Q: The target is the sulfur carrier protein of Bizionia paragorgiae, with this sequence: MITITVNEKKHSFSHPITLLEVLNQLDSVQNGIAIAINNTIIQKRKWPETTLENNDDVLIITATQGG

The starting binder is a nanobody, numbered sequentially along its chain: EVQLVESGGGLVQAGDSLRLSCTASGRTSDILFVAWFRQAPGKEREFVSVIRAKDRSTDYADSVRGRFSISADSAKNTVYLQMNSLKPEDTAVYYCAVLLRGRRLSGRAFGEFDHWGQGTQVTVSS

Predicted starting complex, target first:
């Protein structure tokens, strides 16, 4: 299990897990967004191959405010 | 505090180019990301492009990739959005926004963008 932060909210996942898999499990919109991990922009083409690590800080950049 | 002013919007024809500017003033040293968003009539505001201030790395929404380019002139505290091959579907109010690094002085739970400009209208006629 790893714990990451997505937009300031903690989430736990079985490892290994990719950024795309995290978005799918969170049922996140995948069009019209950008993503940074630890303040580094991760281009969309790299999401399926980017593996998350414990304590990673994921920022989903969108116009939609979290509710 | 950071203040943002957009400029460069206007009425153009399909296929034309337009360059938007977003000039920041105030405490600009804390800016982590600058992003452009847009909102068409009757639609939700959507992400267009983002630039990381430190290393100028970028990303784009798929609908604008290859046509739009974001850049920065740090000497002028200005971020540009170059919009080429404009389509009627690009018609919207365009907003710039900044995300500040570090503290959540307001206590917000999400990495919301901290400051927004007033918007500039882009209209693309066929």
């Amino acid at each position: 299990m790893i714990t990451i932060t997505v937009n300031e909210k903690k989430h736990s996942f079985s490892h290994p897990i990719t950024l795309l898999e995290v978005l799918n499990q969170l049922d996140s919109v995948q069009n019209g967004i950008a993503i940074a991990i630890n303040n580094t922009i991760i281009q969309k083409r790299k999401w399926p191959e980017t593996t998350l690590e414990n304590n990673d800080d994921v920022l989903i950049i969108t116009a939609t405010q979290g509710g | 505090e950071v203040q943002l002013v957009e400029s460069g919007g206007g009425l153009v024809q399909a296929g034309d180019s337009l360059r938007l500017s977003c000039t920041a003033s105030g405490r600009t040293s804390d800016i982590l990301f600058v992003a452009w968003f847009r909102q068409a009539p009757g639609k939700e505001r959507e992400f267009v492009s983002v630039i990381r201030a430190k290393d100028r790395s970028t990303d784009y929404a798929d609908s604008v990739r290859g046509r739009f380019s974001i850049s920065a002139d740090s000497a002028k505290n200005t971020v540009y959005l170059q919009m080429n091959s404009l389509k009627p579907e690009d018609t919207a109010v365009y907003y710039c926004a900044v995300l500040l690094r570090g503290r959540r002085l307001s206590g917000r739970a999400f990495g919301e963008f901290d400051h927004w400009g007033q918007g500039t209208q882009v209209t693309v006629s066929s």

Which site is in play?

A: Mostly strands and loops, including target Ala34 to Lys44 and Leu59 to Ala63. The starting binder has no reliable pose, so its contacts are unknown. All structures and binding effects here come from computation, not measurement.

Q: What happens to affinity when p.Phe33Leu in CDR1 and p.Phe110Tyr in CDR3 enter the binder?

A: Predicted affinity falls. The pose remains uncertain, and neither substitution can be blamed alone.

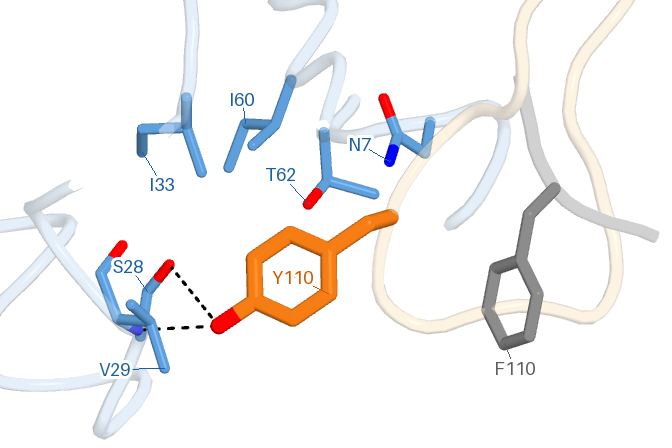
Here p.Phe110Tyr appears near target Ile60 and Thr62, with the old binder overlaid on the new pose, old side chain gray, new orange and target residues blue. Dashes in these pictures mark polar contacts in a single prediction; a bond that most other predictions lack is treated as absent in the text.

Q: Is p.Phe33Ile alone worse at binding than the running best?

A: Yes, it is predicted to be worse, with no dependable contacts to explain why.

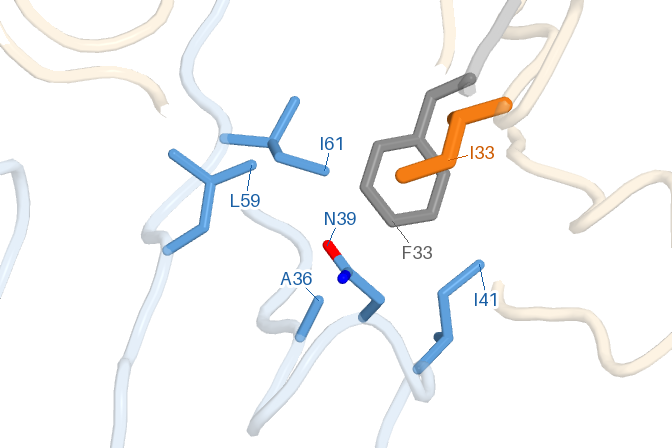
Binder p.Phe33Ile appears with target Ala36, Ile41 and Leu59.

Q: Does p.Gly111Val in CDR3 improve or worsen binding?

A: Neither; the prediction looks neutral, and the pose stays unresolved.

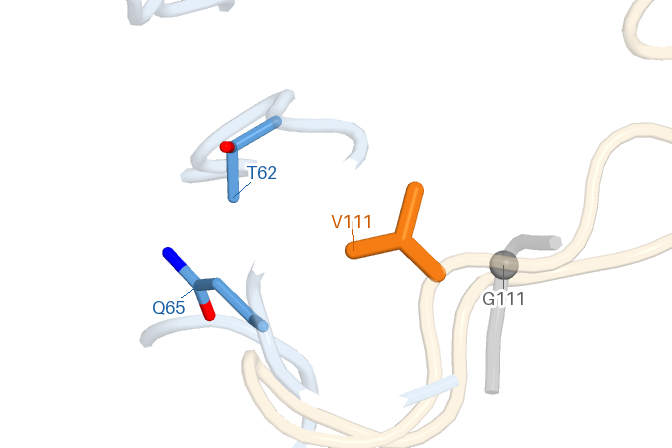
An overlay shows p.Gly111Val near target Thr62 and Gln65.

Q: I'm tempted to drop p.Phe33Trp with CDR2's p.Ser57Ile. Would I miss a better binder?

A: No, predicted binding declines. There is still no trustworthy pose to interpret.

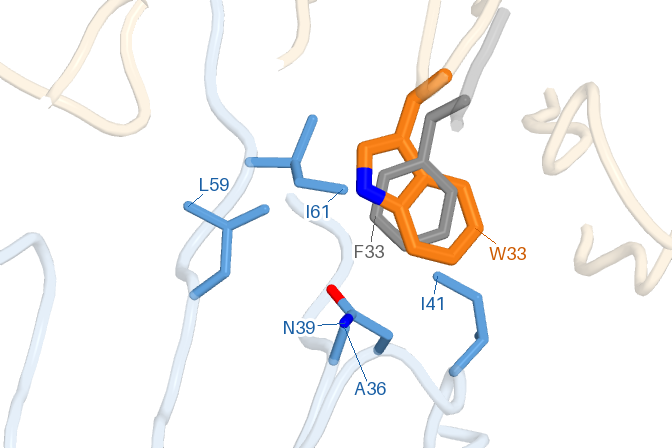
Binder p.Phe33Trp appears with target Asn39, Ile41 and Ile61.

Q: Is p.Arg52Asn in CDR2 an improvement?

A: Yes, a large predicted improvement, and it becomes the running best. The binder now has a defined pose, with Asn52 hydrogen-bonding to the backbone of target Asn39. The long, charged arginine may have obstructed a close approach that a smaller residue allows.

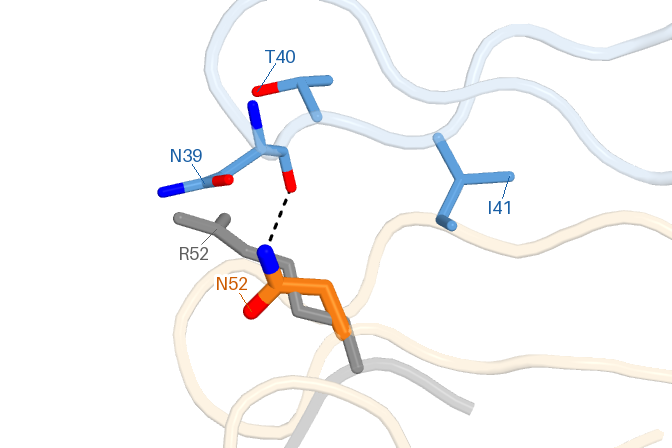
Binder p.Arg52Asn appears with target Asn39, Thr40 and Ile41.

Q: CDR2's Thr58 grazes target Ile41 and Gln43, and CDR3's Leu99 grazes target Leu59. Does p.Thr58Tyr with p.Leu99Arg lose affinity?

A: No, it gains predicted affinity, and both carry forward. Tyr58 hydrogen-bonds to and lies against target Gln43, while Arg99 rests on target Leu59. Longer side chains plausibly close gaps, though their separate contributions are unknown.

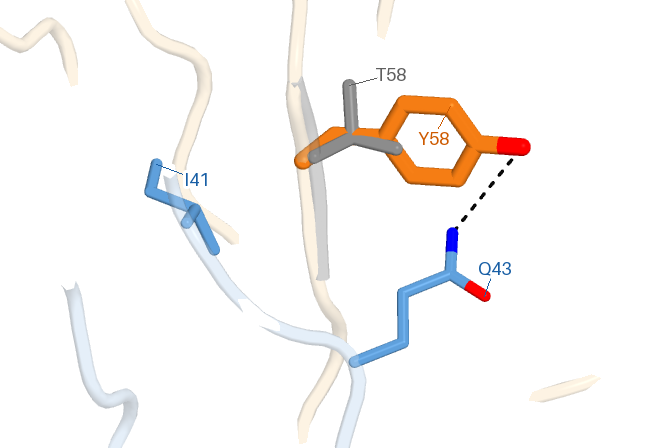
Binder p.Thr58Tyr appears with target Ile41 and Gln43.

Q: Binder Asp55 hydrogen-bonds to target Thr40, and Tyr58 to target Gln43. What happens with p.Asp55Tyr plus p.Tyr58Asn?

A: Computed affinity falls. Tyr55 leans on target Asn39 but lacks the Thr40 bond; Asn58 hydrogen-bonds to target Gln43 without the ring's packing. Either loss could matter.

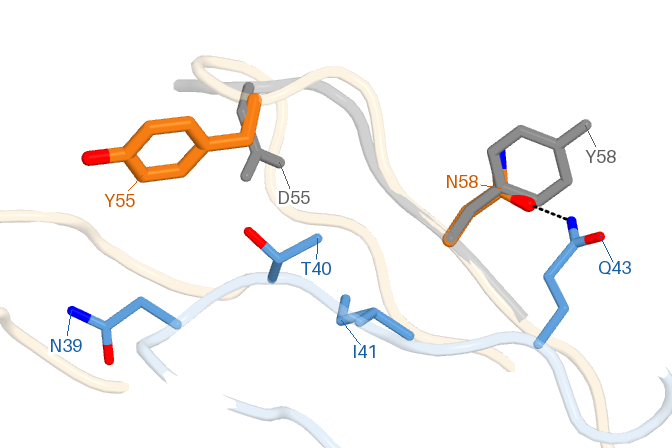
Binder p.Asp55Tyr and p.Tyr58Asn appear with target Asn39, Thr40 and Gln43.

Q: Is p.Asp55Asn, at that same partner of target Thr40, worse than the running best?

A: No, it is predicted to be equivalent, and like any tie it is not carried forward. Asn55 keeps the hydrogen bond, suggesting that this matters more than the charge.

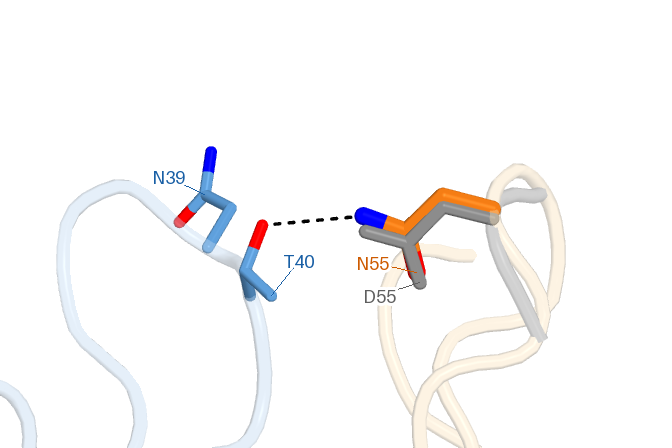
Binder p.Asp55Asn appears with target Asn39 and Thr40.

Q: CDR2's Asp59 contacts target Gln43 and hydrogen-bonds to the target's Lys44 backbone; binder Phe110 has no stable partner. Does p.Asp59Glu with p.Phe110Trp improve or worsen binding?

A: Neither, as modelled. Glu59 keeps both contacts and adds target Ala34, while Trp110 reaches target Ile60 and Thr62. The contacts don't explain why this extra packing brings no gain.

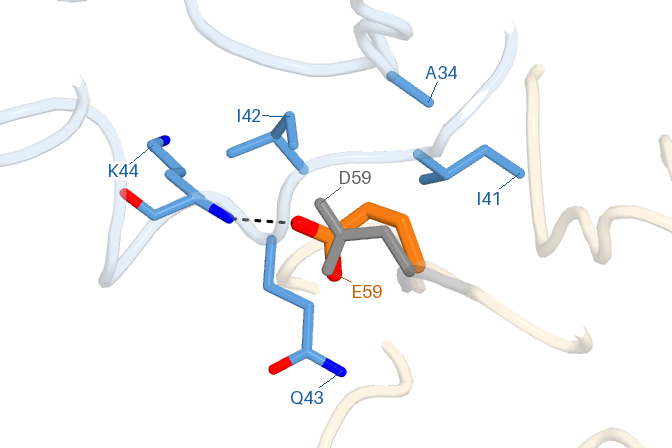
Binder p.Asp59Glu appears with target Ala34, Gln43 and Lys44.

Q: CDR2's Val50 sits against target Ile41. Would skipping p.Val50Leu mean missing a better binder?

A: No, binding is expected to decline. Leu50 touches target Ala34 as well as Ile41, but its extra bulk may crowd an already snug spot.

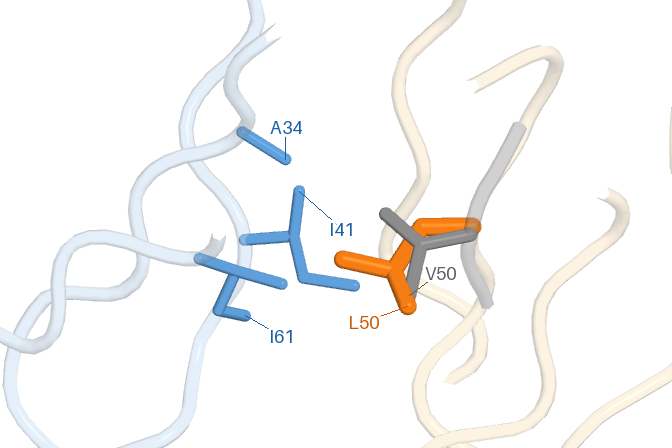
Binder p.Val50Leu appears with target Ala34, Ile41 and Ile61.

Q: Binder Phe33 covers target Ala36, Asn39, Ile41, Leu59 and Ile61, and Tyr58 engages target Gln43. Is p.Phe33Leu with p.Tyr58Phe an improvement?

A: No, it's on par in the prediction. Leu33 only skims that patch, and Phe58 bonds to target Gln43 through its own backbone. New packing may compensate: binder Arg45 meets target Ala63, and binder Phe47 and Val50 meet target Ile61.

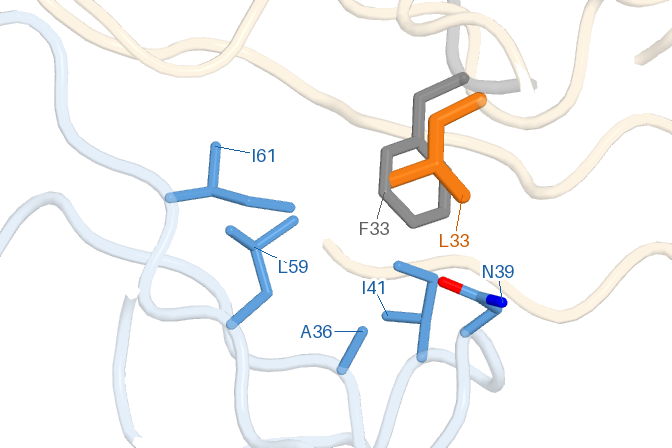
Binder p.Phe33Leu appears with target Ile41, Leu59 and Ile61.

Q: CDR3's Ala109 makes no lasting contact. Does p.Ala109Asp lose affinity?

A: No, modelled affinity is preserved. Asp109 merely brushes target Gly67, so its charge probably stays in solvent.

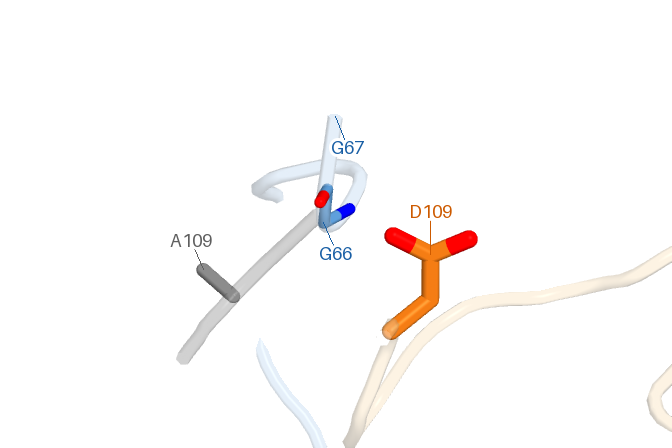
An overlay shows p.Ala109Asp near target Gly66 and Gly67.

Q: Binder Asn52 bonds to the target's Asn39 backbone, and Tyr58 to target Gln43. What happens with p.Asn52Ala plus p.Tyr58Thr?

A: Predicted affinity holds steady. Ala52 lightly touches target Asn39 and Ile41, and Thr58's backbone bonds to target Gln43. Binder Lys54 gains a bond to the target's Asn38 backbone and packing with Asn39. Binder Asp55 settles against target Thr40, while Phe33 loses target Ile61. Since alanine is tolerated, the earlier gain at 52 may owe more to removing arginine than to asparagine's bond.

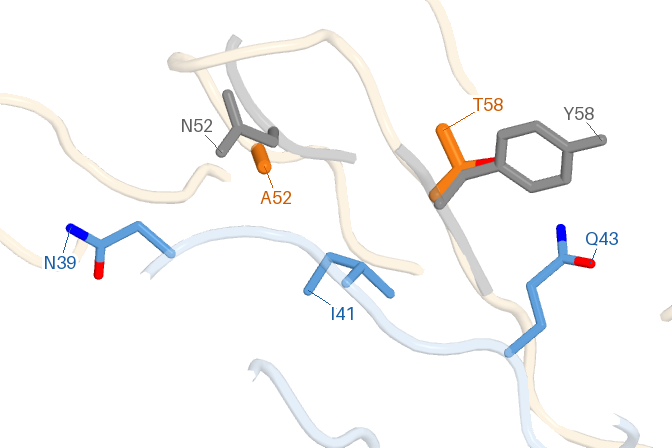
Binder p.Asn52Ala and p.Tyr58Thr appear with target Asn39, Ile41 and Gln43.

Q: CDR3's Glu112 rests on target Thr64. Is p.Glu112Asp worse than the running best?

A: No, computed binding is equivalent. The shorter Asp112 holds no contact, suggesting that the one with target Thr64 contributes little.

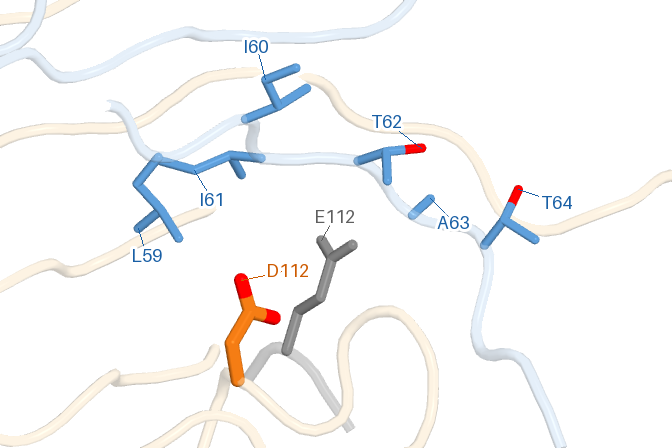
Binder p.Glu112Asp appears with target Ile61 and Thr64.

Q: CDR2's Ile51 grazes target Ile41, and CDR3's Arg104 has no consistent partner. Does p.Ile51Trp with p.Arg104Lys improve or worsen binding?

A: Neither; this step is predicted to be neutral. Trp51 still only grazes target Ile41, and Lys104 just reaches target Glu8, probably too lightly to matter.

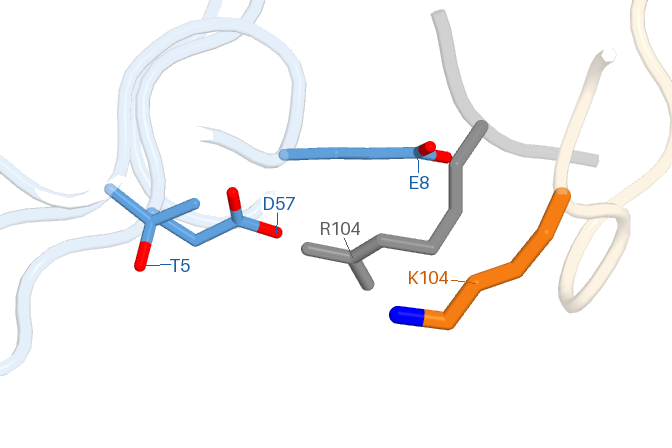
Binder p.Arg104Lys appears with target Thr5, Glu8 and Asp57.

Q: Would I miss a better binder by dropping p.Arg104Lys paired with p.Glu112Leu, which replaces the glutamate against target Thr64?

A: Yes, keep it; predicted binding improves, and both join the running best. Leu112 packs against target Ile61, Lys104 brushes target Glu8, and binder Leu105's backbone gains a hydrogen bond to that glutamate. Leucine suits the hydrophobic patch and is the likelier cause, given the previous step, but it is never tested alone.

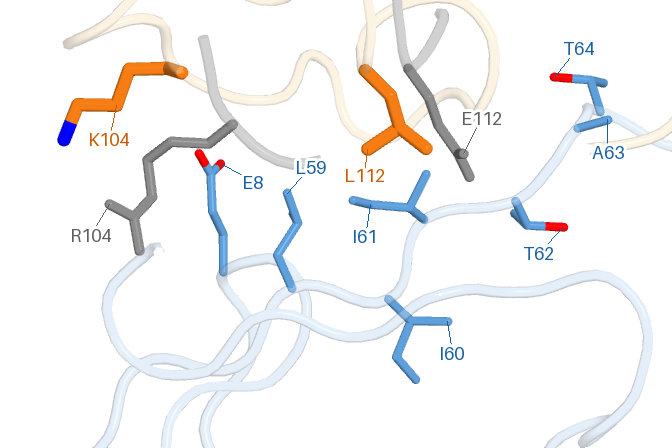
Binder p.Arg104Lys and p.Glu112Leu appear with target Glu8, Ile61 and Thr64.

Q: Besides that bond, CDR3's Leu105 lies against target Asn7 and Glu8. Is p.Leu105Lys an improvement?

A: No, predicted binding is on par. Lys105 keeps no stable contact, so these interactions seem dispensable.

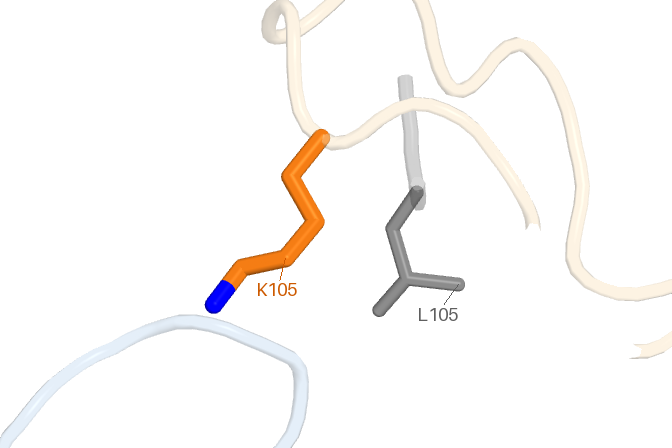
An overlay shows p.Leu105Lys, with no target residue near enough to draw.

Q: Binder Ser57 nestles against target Thr40 and Ile41, hydrogen-bonding to the latter's backbone. Does p.Ser57Val lose affinity?

A: Yes, predicted affinity drops. Val57 retains only packing with target Ile41, and binder Asp55 loses its bond to target Thr40. Valine has no hydroxyl, which likely unsettles this polar network.

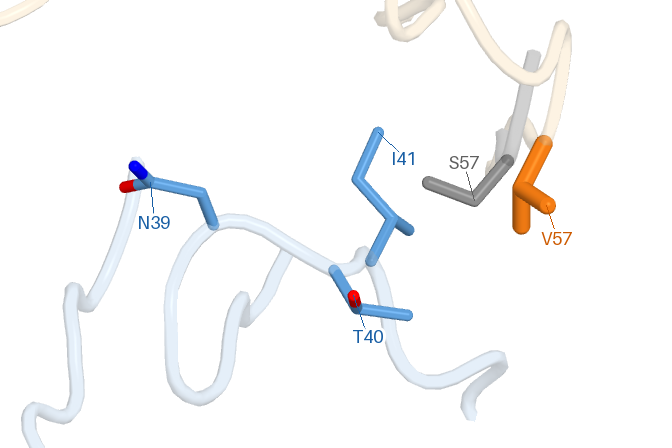
Binder p.Ser57Val appears with target Asn39, Thr40 and Ile41.

Q: What happens with p.Ser57Thr at that same spot, plus p.Phe33Tyr over the target's hydrophobic patch?

A: Computed affinity holds steady. Thr57 preserves serine's contacts, including the hydrogen bond. Threonine resembles valine in shape, which supports a role for the hydroxyl. Tyr33 loses target Ala36, keeps the other packing and bonds to the target's Asn39 backbone.

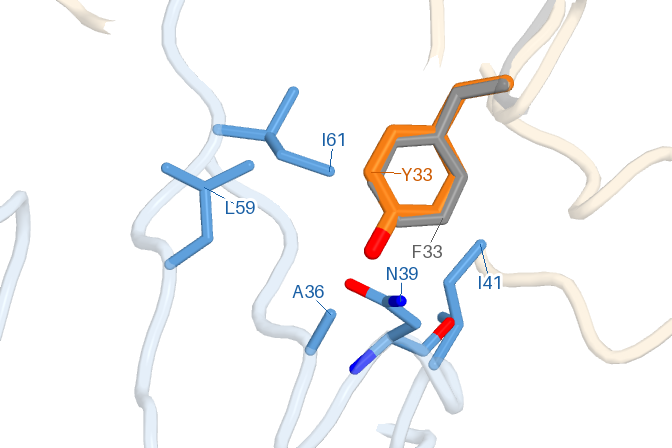
Binder p.Phe33Tyr appears with target Ala36, Asn39 and Ile41.

Q: Which design is best overall?

A: The one carrying p.Arg52Asn, p.Thr58Tyr, p.Leu99Arg, p.Arg104Lys and p.Glu112Leu, with a confidently modelled interface and far better predicted binding than the start: EVQLVESGGGLVQAGDSLRLSCTASGRTSDILFVAWFRQAPGKEREFVSVINAKDRSYDYADSVRGRFSISADSAKNTVYLQMNSLKPEDTAVYYCAVRLRGRKLSGRAFGLFDHWGQGTQVTVSS

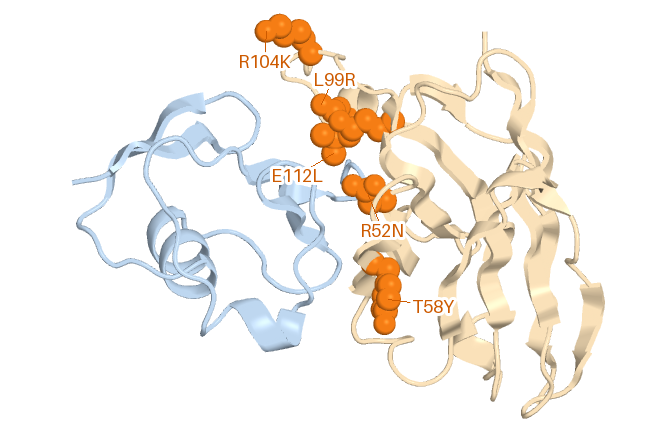
The whole complex shows the target pale blue, the binder pale orange and the substituted side chains as orange spheres.

Q: What does this target want from a binder?

A: The predictions favor hydrophobic cover for target Ile41, Leu59 and Ile61, supplied by binder Phe33, Phe47, Val50, Leu112 and Phe113, with the long Arg99 alongside. An aromatic ring fits at 33, although leucine passes in one pairing.

Along target Asn39 to Lys44, they favor a small residue at binder position 52, a hydrogen-bonding aspartate or asparagine at 55, and a small hydroxyl side chain at 57. Position 58 is more permissive, perhaps because its backbone can bond to target Gln43. Binder Asp59 bonds to the backbone of target Lys44, and framework Asp62 forms a salt bridge with that lysine.

They argue against arginine at 52, leucine at 50, valine at 57 and, at least in the starting binder, isoleucine at 33. Extra contacts alone do not ensure better predicted binding.